User: How does this 69-residue minibinder sit on its target, the UPF0260 protein YcgN from Gammaproteobacteria?

Target: MADTLMSDTPFWQRKTLDEMTDAEWESLCDGCGQCCLHKLMDEDTDEIYFTNVACRQLNIKTCQCRHYERRFEFEPDCIKLTRENLPDFEWLPMTCAYRLLAEGKPLPTWHPLLTGSKAAMHGERISVRHIAVKESEVRDWQDHILNKPSWAE

Starting design: NRLERARRILEELFEKYKEKYRGMPFKLFRELKRYAKRELGLSQEDAIKVLRKVFGIPAEQKNFFFSLQ

Advisor: Its second helix lays Phe26 against target Lys39, Leu40, Met41 and Ile48, while a short strand pairs with the Met41 backbone through binder Phe65. Around them, basic side chains form salt bridges with the target's acidic residues. Every structure and change in binding here comes from prediction, not measurement.

User: Does the mutant with Phe26 to Met and Phe65 to Val enhance binding?

Advisor: No, it reduces predicted binding. Met26 loses target Leu40, and Val65 only grazes target Met41, without the backbone hydrogen bond. Either substitution could be responsible.

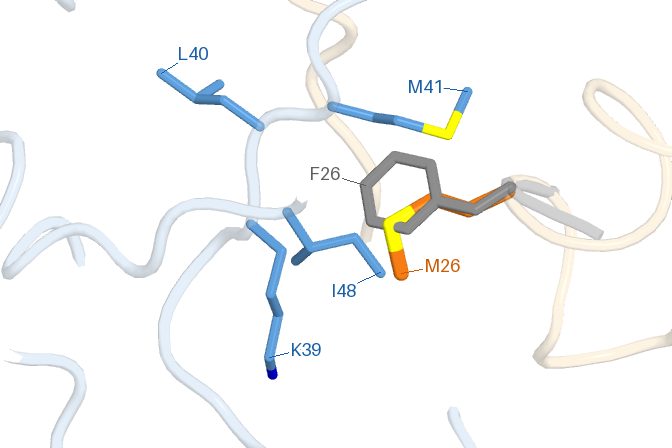
Phe26 to Met, with the old side chain gray, the new one orange, and target Lys39, Leu40, Met41 and Ile48 blue. Each close-up shows one of several predicted models, with close polar atoms joined by dashes; the discussion ignores those that don't recur across predictions.

User: With Arg22 to Lys and Ile48 to Arg in the binder, is binding tightened or loosened?

Advisor: Loosened, by the look of the prediction. Position 22 shifts from target Phe72 to Pro76. Arg48 gains a salt bridge to target Asp44, but binder Phe64 loses target Tyr49 and Ile145.

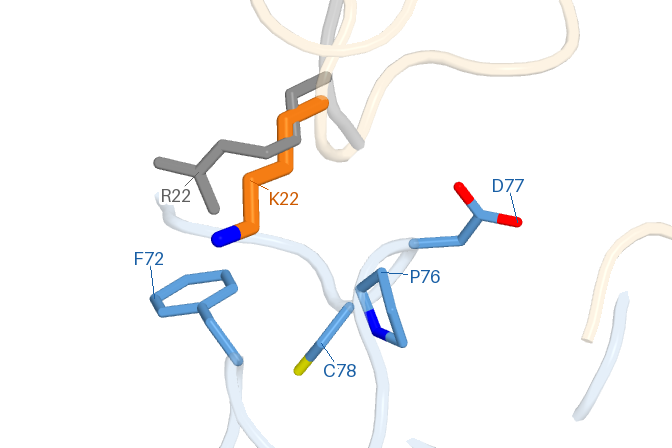
Arg22 to Lys, near target Phe72 and Pro76.

User: Rate Lys27 to Pro with Lys33 to Arg as positive, negative, or null for affinity.

Advisor: Strongly negative, as predicted. Arg33 keeps the lysine's bonds to target Glu43 and Asp46, whereas Pro27 gives up packing and a salt bridge with target Asp88. Proline can also distort a helix, making it the likelier cause.

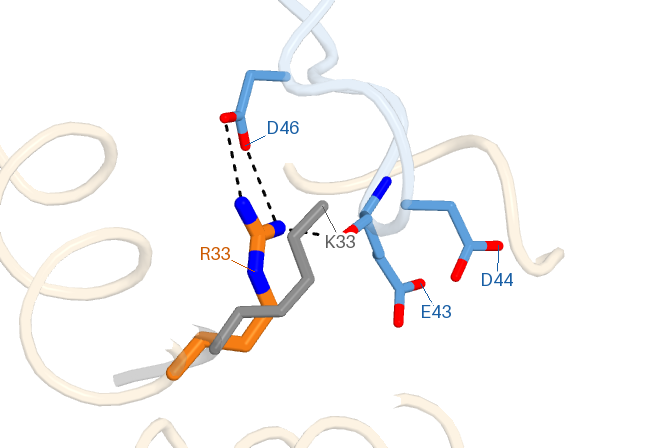
Lys33 to Arg, near target Glu43, Asp44 and Asp46.

User: Assess whether the Leu68 to Ile mutant is likely to gain or lose affinity.

Advisor: Likely neither; predicted affinity holds. Both side chains merely brush target Asp77 from a loop. The starting design remains the best design so far.

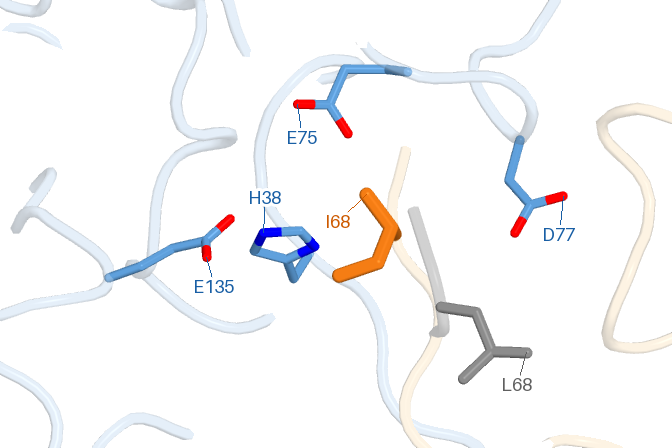
Leu68 to Ile, near target His38 and Asp77.

User: Rate Phe64 to Tyr as a modification to binding.

Advisor: Neutral, the prediction suggests. This strand position loses its packing against target Asp42, Tyr49, Gln142 and Ile145, so the contacts don't explain the tolerance. The phenylalanine stays.

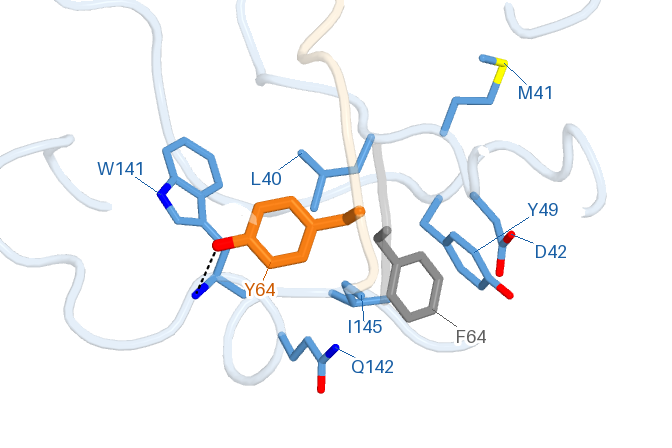
Phe64 to Tyr, near target Asp42, Tyr49, Gln142 and Ile145.

User: Does combining Lys27 to Arg, Asn63 to Gly and Phe66 to Thr enhance binding?

Advisor: Yes, it enhances predicted binding, making this the best design so far. Arg27 keeps the salt bridge to target Asp88 and adds a hydrogen bond to its backbone. Loop residue Gly63 pairs with the backbone of target Glu43, where asparagine made no stable contact, perhaps because glycine bends more freely. On the strand, Thr66 keeps target Leu40 and adds Trp141. No single substitution can take the credit.

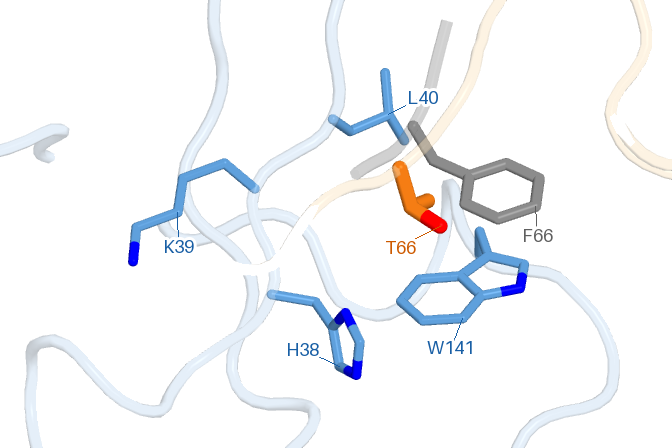
Phe66 to Thr, near target Leu40 and Trp141.

User: With Ser67 to Ile, is binding tightened or loosened?

Advisor: Loosened, as modelled. Serine's backbone hydrogen bond to target Lys39 disappears, as does the one from binder Leu68. A bulky, branched side chain may keep this loop from lying close.

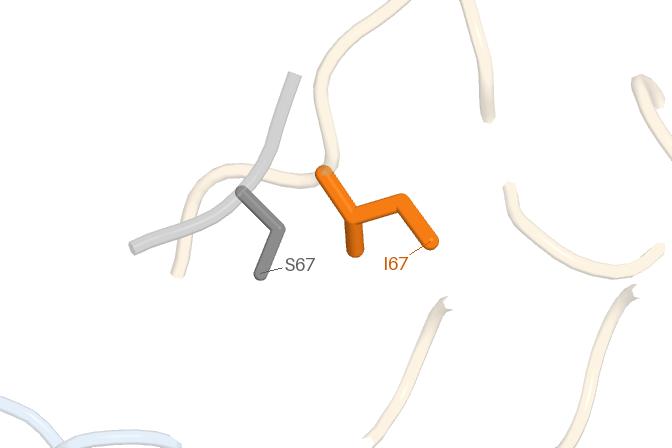
Ser67 to Ile, with the old binder laid onto the new pose.

User: Rate Pro25 to Arg with Leu68 to Lys as positive, negative, or null.

Advisor: Positive for predicted affinity, and both join the best design so far. Where proline made no lasting contact, Arg25 reaches from the second helix to form a salt bridge with target Asp77. Lys68 keeps target Lys39 and Cys55 but drops His38 and Glu75. The new charge pair may help, though it isn't tested alone here.

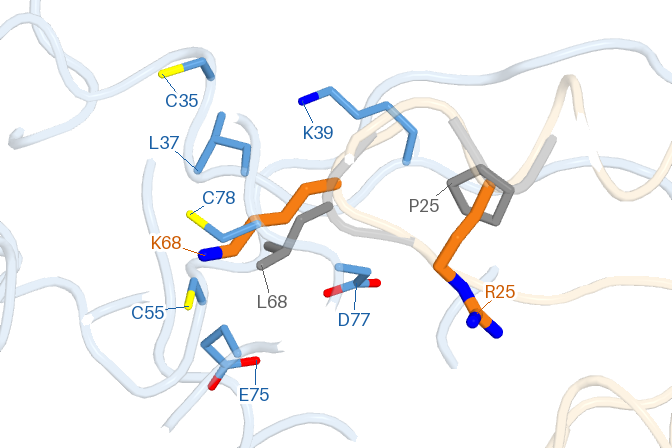
Pro25 to Arg and Leu68 to Lys, near target Lys39, Cys55, Glu75 and Asp77.

User: Assess whether Phe29 to Leu is likely to gain or lose affinity.

Advisor: It is predicted to gain, and becomes the best design so far. Both residues rest against target Met41 from the second helix, but hydrogen bonds appear from binder Gly23 to target Asp77 and from binder Gln44 to target Asp44, while a few other contacts go. The smaller leucine may let the helix settle differently.

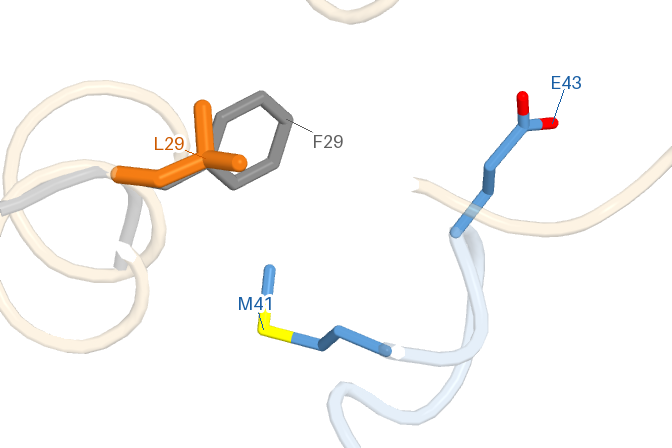
Phe29 to Leu, near target Met41 and Glu43.

User: Rate Arg25 to His as a modification to binding.

Advisor: Neutral in the prediction, so arginine stays. Histidine still lies against target Asp77, with a backbone hydrogen bond replacing the salt bridge. That charge pair therefore seems dispensable.

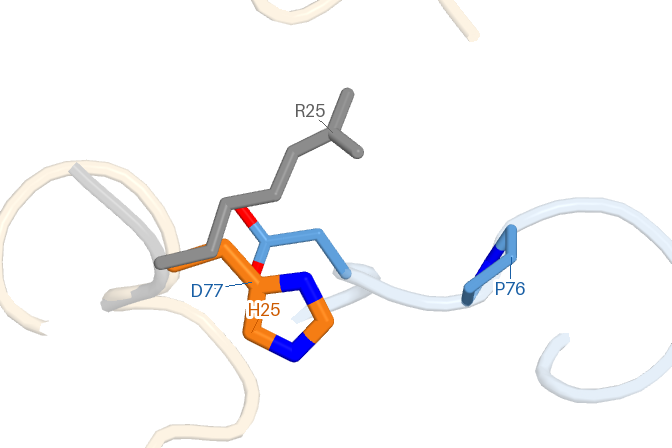
Arg25 to His, near target Pro76 and Asp77.

User: Does the Leu29 to Val mutant enhance binding?

Advisor: No, it reduces computed binding. Valine still touches target Met41, but the binder loses its Arg25 salt bridge and its hydrogen bonds from Gln44 and Glu60. With phenylalanine also behind leucine, the position seems to need a particular shape, and valine is shorter and less suited to helices.

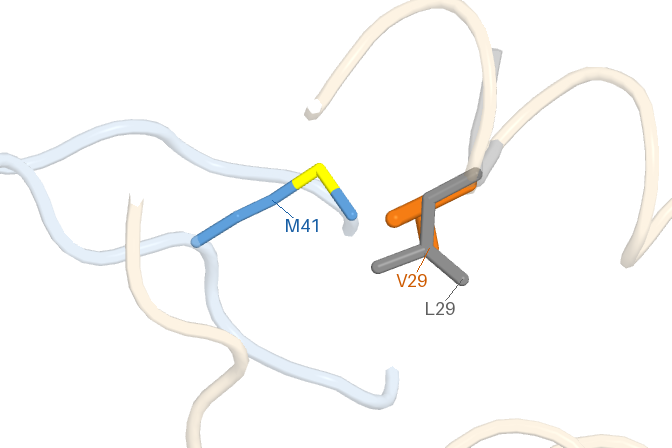
Leu29 to Val, near target Met41.

User: With Phe26 to Ala, is binding tightened or loosened?

Advisor: Greatly loosened, going by the prediction. The ring spans target Lys39, Leu40, Met41 and Ile48, while alanine scarcely reaches the last two. That probably leaves a largely hydrophobic patch unfilled.

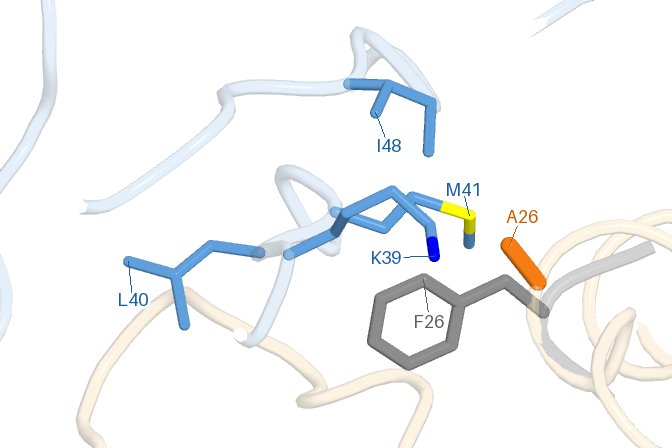
Phe26 to Ala, near target Lys39, Leu40, Met41 and Ile48.

User: Rate Arg25 to Ile with Phe65 to Lys as positive, negative, or null.

Advisor: Strongly negative for predicted affinity. The mutant can't be placed reliably, so its contacts are unknown. Swapping the ring that covers target Met41 and Glu43 for a charged chain may be costly, but the arginine facing target Asp77 goes too.

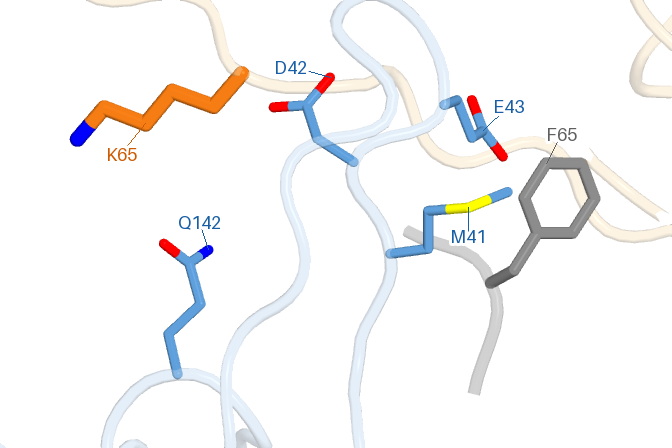
Phe65 to Lys, laid onto the earlier design's pose near target Met41 and Glu43.

User: Assess whether Phe65 to Met is likely to gain or lose affinity.

Advisor: It is expected to lose affinity. Methionine keeps the backbone bond to target Met41 and the packing with Met41 and Glu43, so local contacts don't explain it. Hydrogen bonds from binder Gln44 and Glu60 vanish, hinting that the rigid ring steadies the wider interface.

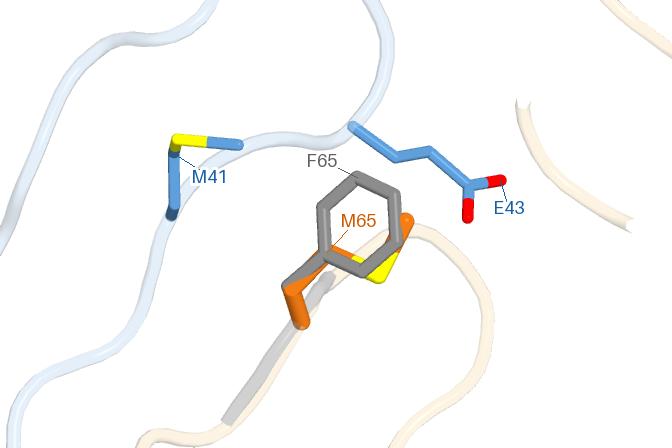
Phe65 to Met, near target Met41 and Glu43.

User: Rate Met24 to Arg, Arg30 to Glu and Gln61 to Leu as a joint modification.

Advisor: Very harmful to predicted binding, with no trustworthy bound arrangement. Beforehand, Met24 touches target Asp88 and Phe89, Arg30 lies against target Asp46, and Gln61 hydrogen-bonds to target Asp140 and Trp141. Glutamate might repel Asp46, and leucine's side chain cannot hydrogen-bond, but the effects can't be separated.

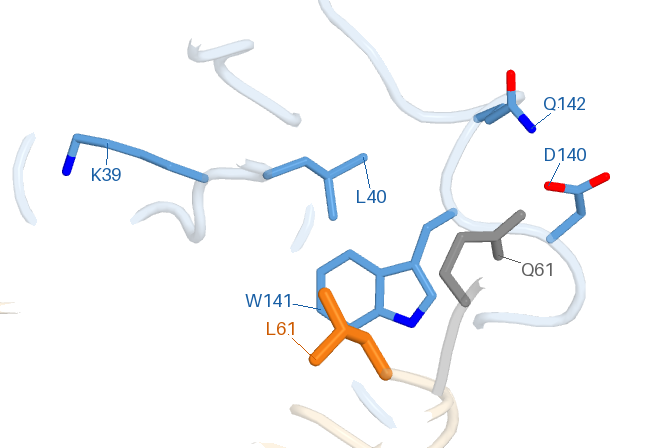
Gln61 to Leu, laid onto the earlier design's pose near target Asp140 and Trp141.

User: Does the Gly63 to Arg mutant enhance binding?

Advisor: No, it reduces modelled binding. Arginine keeps the backbone bond to target Glu43 and adds a salt bridge to Asp42 and a hydrogen bond to Gln142. However, binder Arg25 and Gln44 lose bonds, so the loop may need glycine's flexibility more than extra contacts.

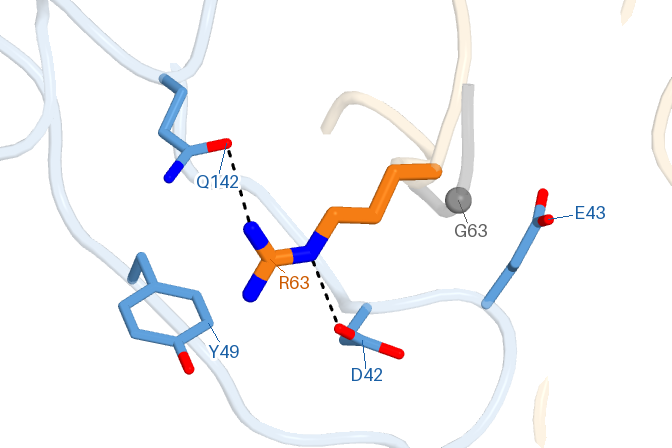
Gly63 to Arg, near target Asp42, Glu43 and Gln142.

User: With Arg22 to Trp, Arg30 to Trp and Gln69 to Ile, is binding tightened or loosened?

Advisor: Much loosened, in the prediction. Trp22 spreads over target Phe72, Pro76 and Lys80, and Trp30 still meets target Asp46. But position 69 leaves target Arg56, Glu75 and Asp77 for Trp91, and binder Gly23 loses its bonds to Asp77. The added bulk may displace the Gly23 loop.

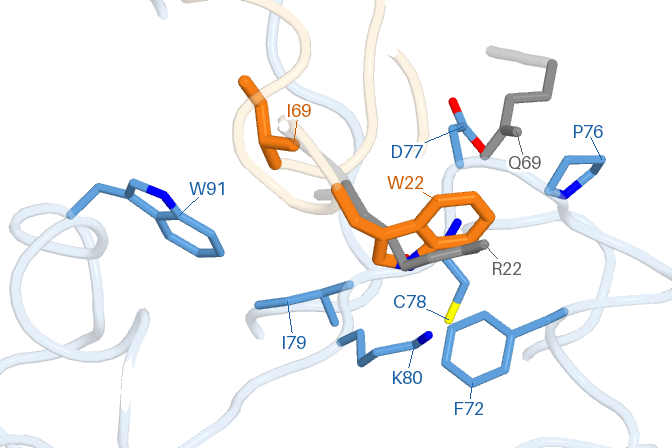
Arg22 to Trp and Gln69 to Ile, near target Phe72, Pro76, Asp77, Lys80 and Trp91.

User: Rate the binder substitutions Arg25 to Pro, Ile48 to Thr and Thr66 to Ile together as positive, negative, or null.

Advisor: Strongly negative for computed affinity. All three keep their packing partners, but target Asp77 loses its salt bridge and a hydrogen bond from binder Gly23. Since histidine manages without that bridge, these changes only partly explain the drop.

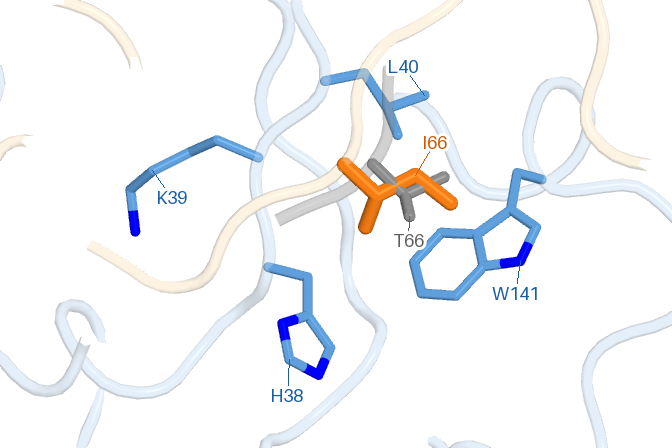
Thr66 to Ile, near target Leu40 and Trp141.

User: Assess whether Met24 to Phe, Arg25 to Leu and Phe26 to Tyr together gain or lose affinity.

Advisor: They are predicted to lose a great deal. Phe24 adds target Ile79, Leu25 touches target Asp77 without a salt bridge, and Tyr26 retains only target Ile48. Tyrosine's hydroxyl may fit poorly in the hydrophobic patch, though this mutant doesn't isolate it.

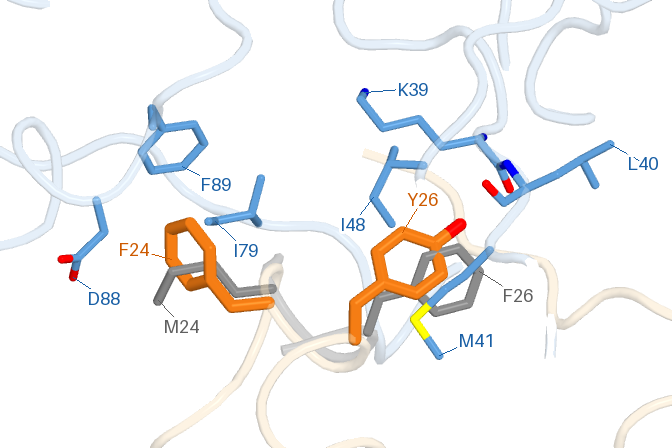
Phe26 to Tyr and Met24 to Phe, near target Met41, Ile48, Ile79 and Phe89.

User: Which design is best overall?

Advisor: The one carrying Pro25 to Arg, Lys27 to Arg, Phe29 to Leu, Asn63 to Gly, Phe66 to Thr and Leu68 to Lys. It is predicted to bind far better than the start, with a confidently modelled interface.

Final design: NRLERARRILEELFEKYKEKYRGMRFRLLRELKRYAKRELGLSQEDAIKVLRKVFGIPAEQKGFFTSKQ

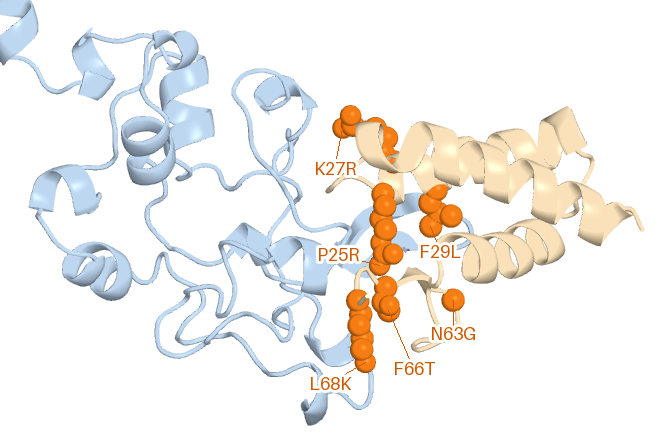
The final complex, with the target pale blue, the binder pale orange and the changed side chains as orange spheres.

User: What does this target want from a binder?

Advisor: The predictions favor a closely fitted hydrophobic center around target Met41, made of binder Phe26, Leu29 and Phe65. Beside it, they favor backbone pairing with target Glu43, Met41 and Lys39, supported by a flexible Gly63 and a small Ser67 in the binder.

At the rim, the favored design offers basic and polar side chains: Arg25 to target Asp77, Arg27 to target Asp88, Lys33 to target Asp46, and Gln61 to target Asp140 and Trp141. Their individual worth is less certain. Binder position 25 tolerates histidine, and in the starting design 64 tolerates tyrosine and 68 isoleucine.

The predictions argue against shrinking binder Phe26 or Leu29, replacing the ring at 65, or enlarging 63 or 67. Combined substitutions also cast doubt on proline in the second helix and an acid facing target Asp46. An added contact seems to be of little use when it unsettles the rest of the interface.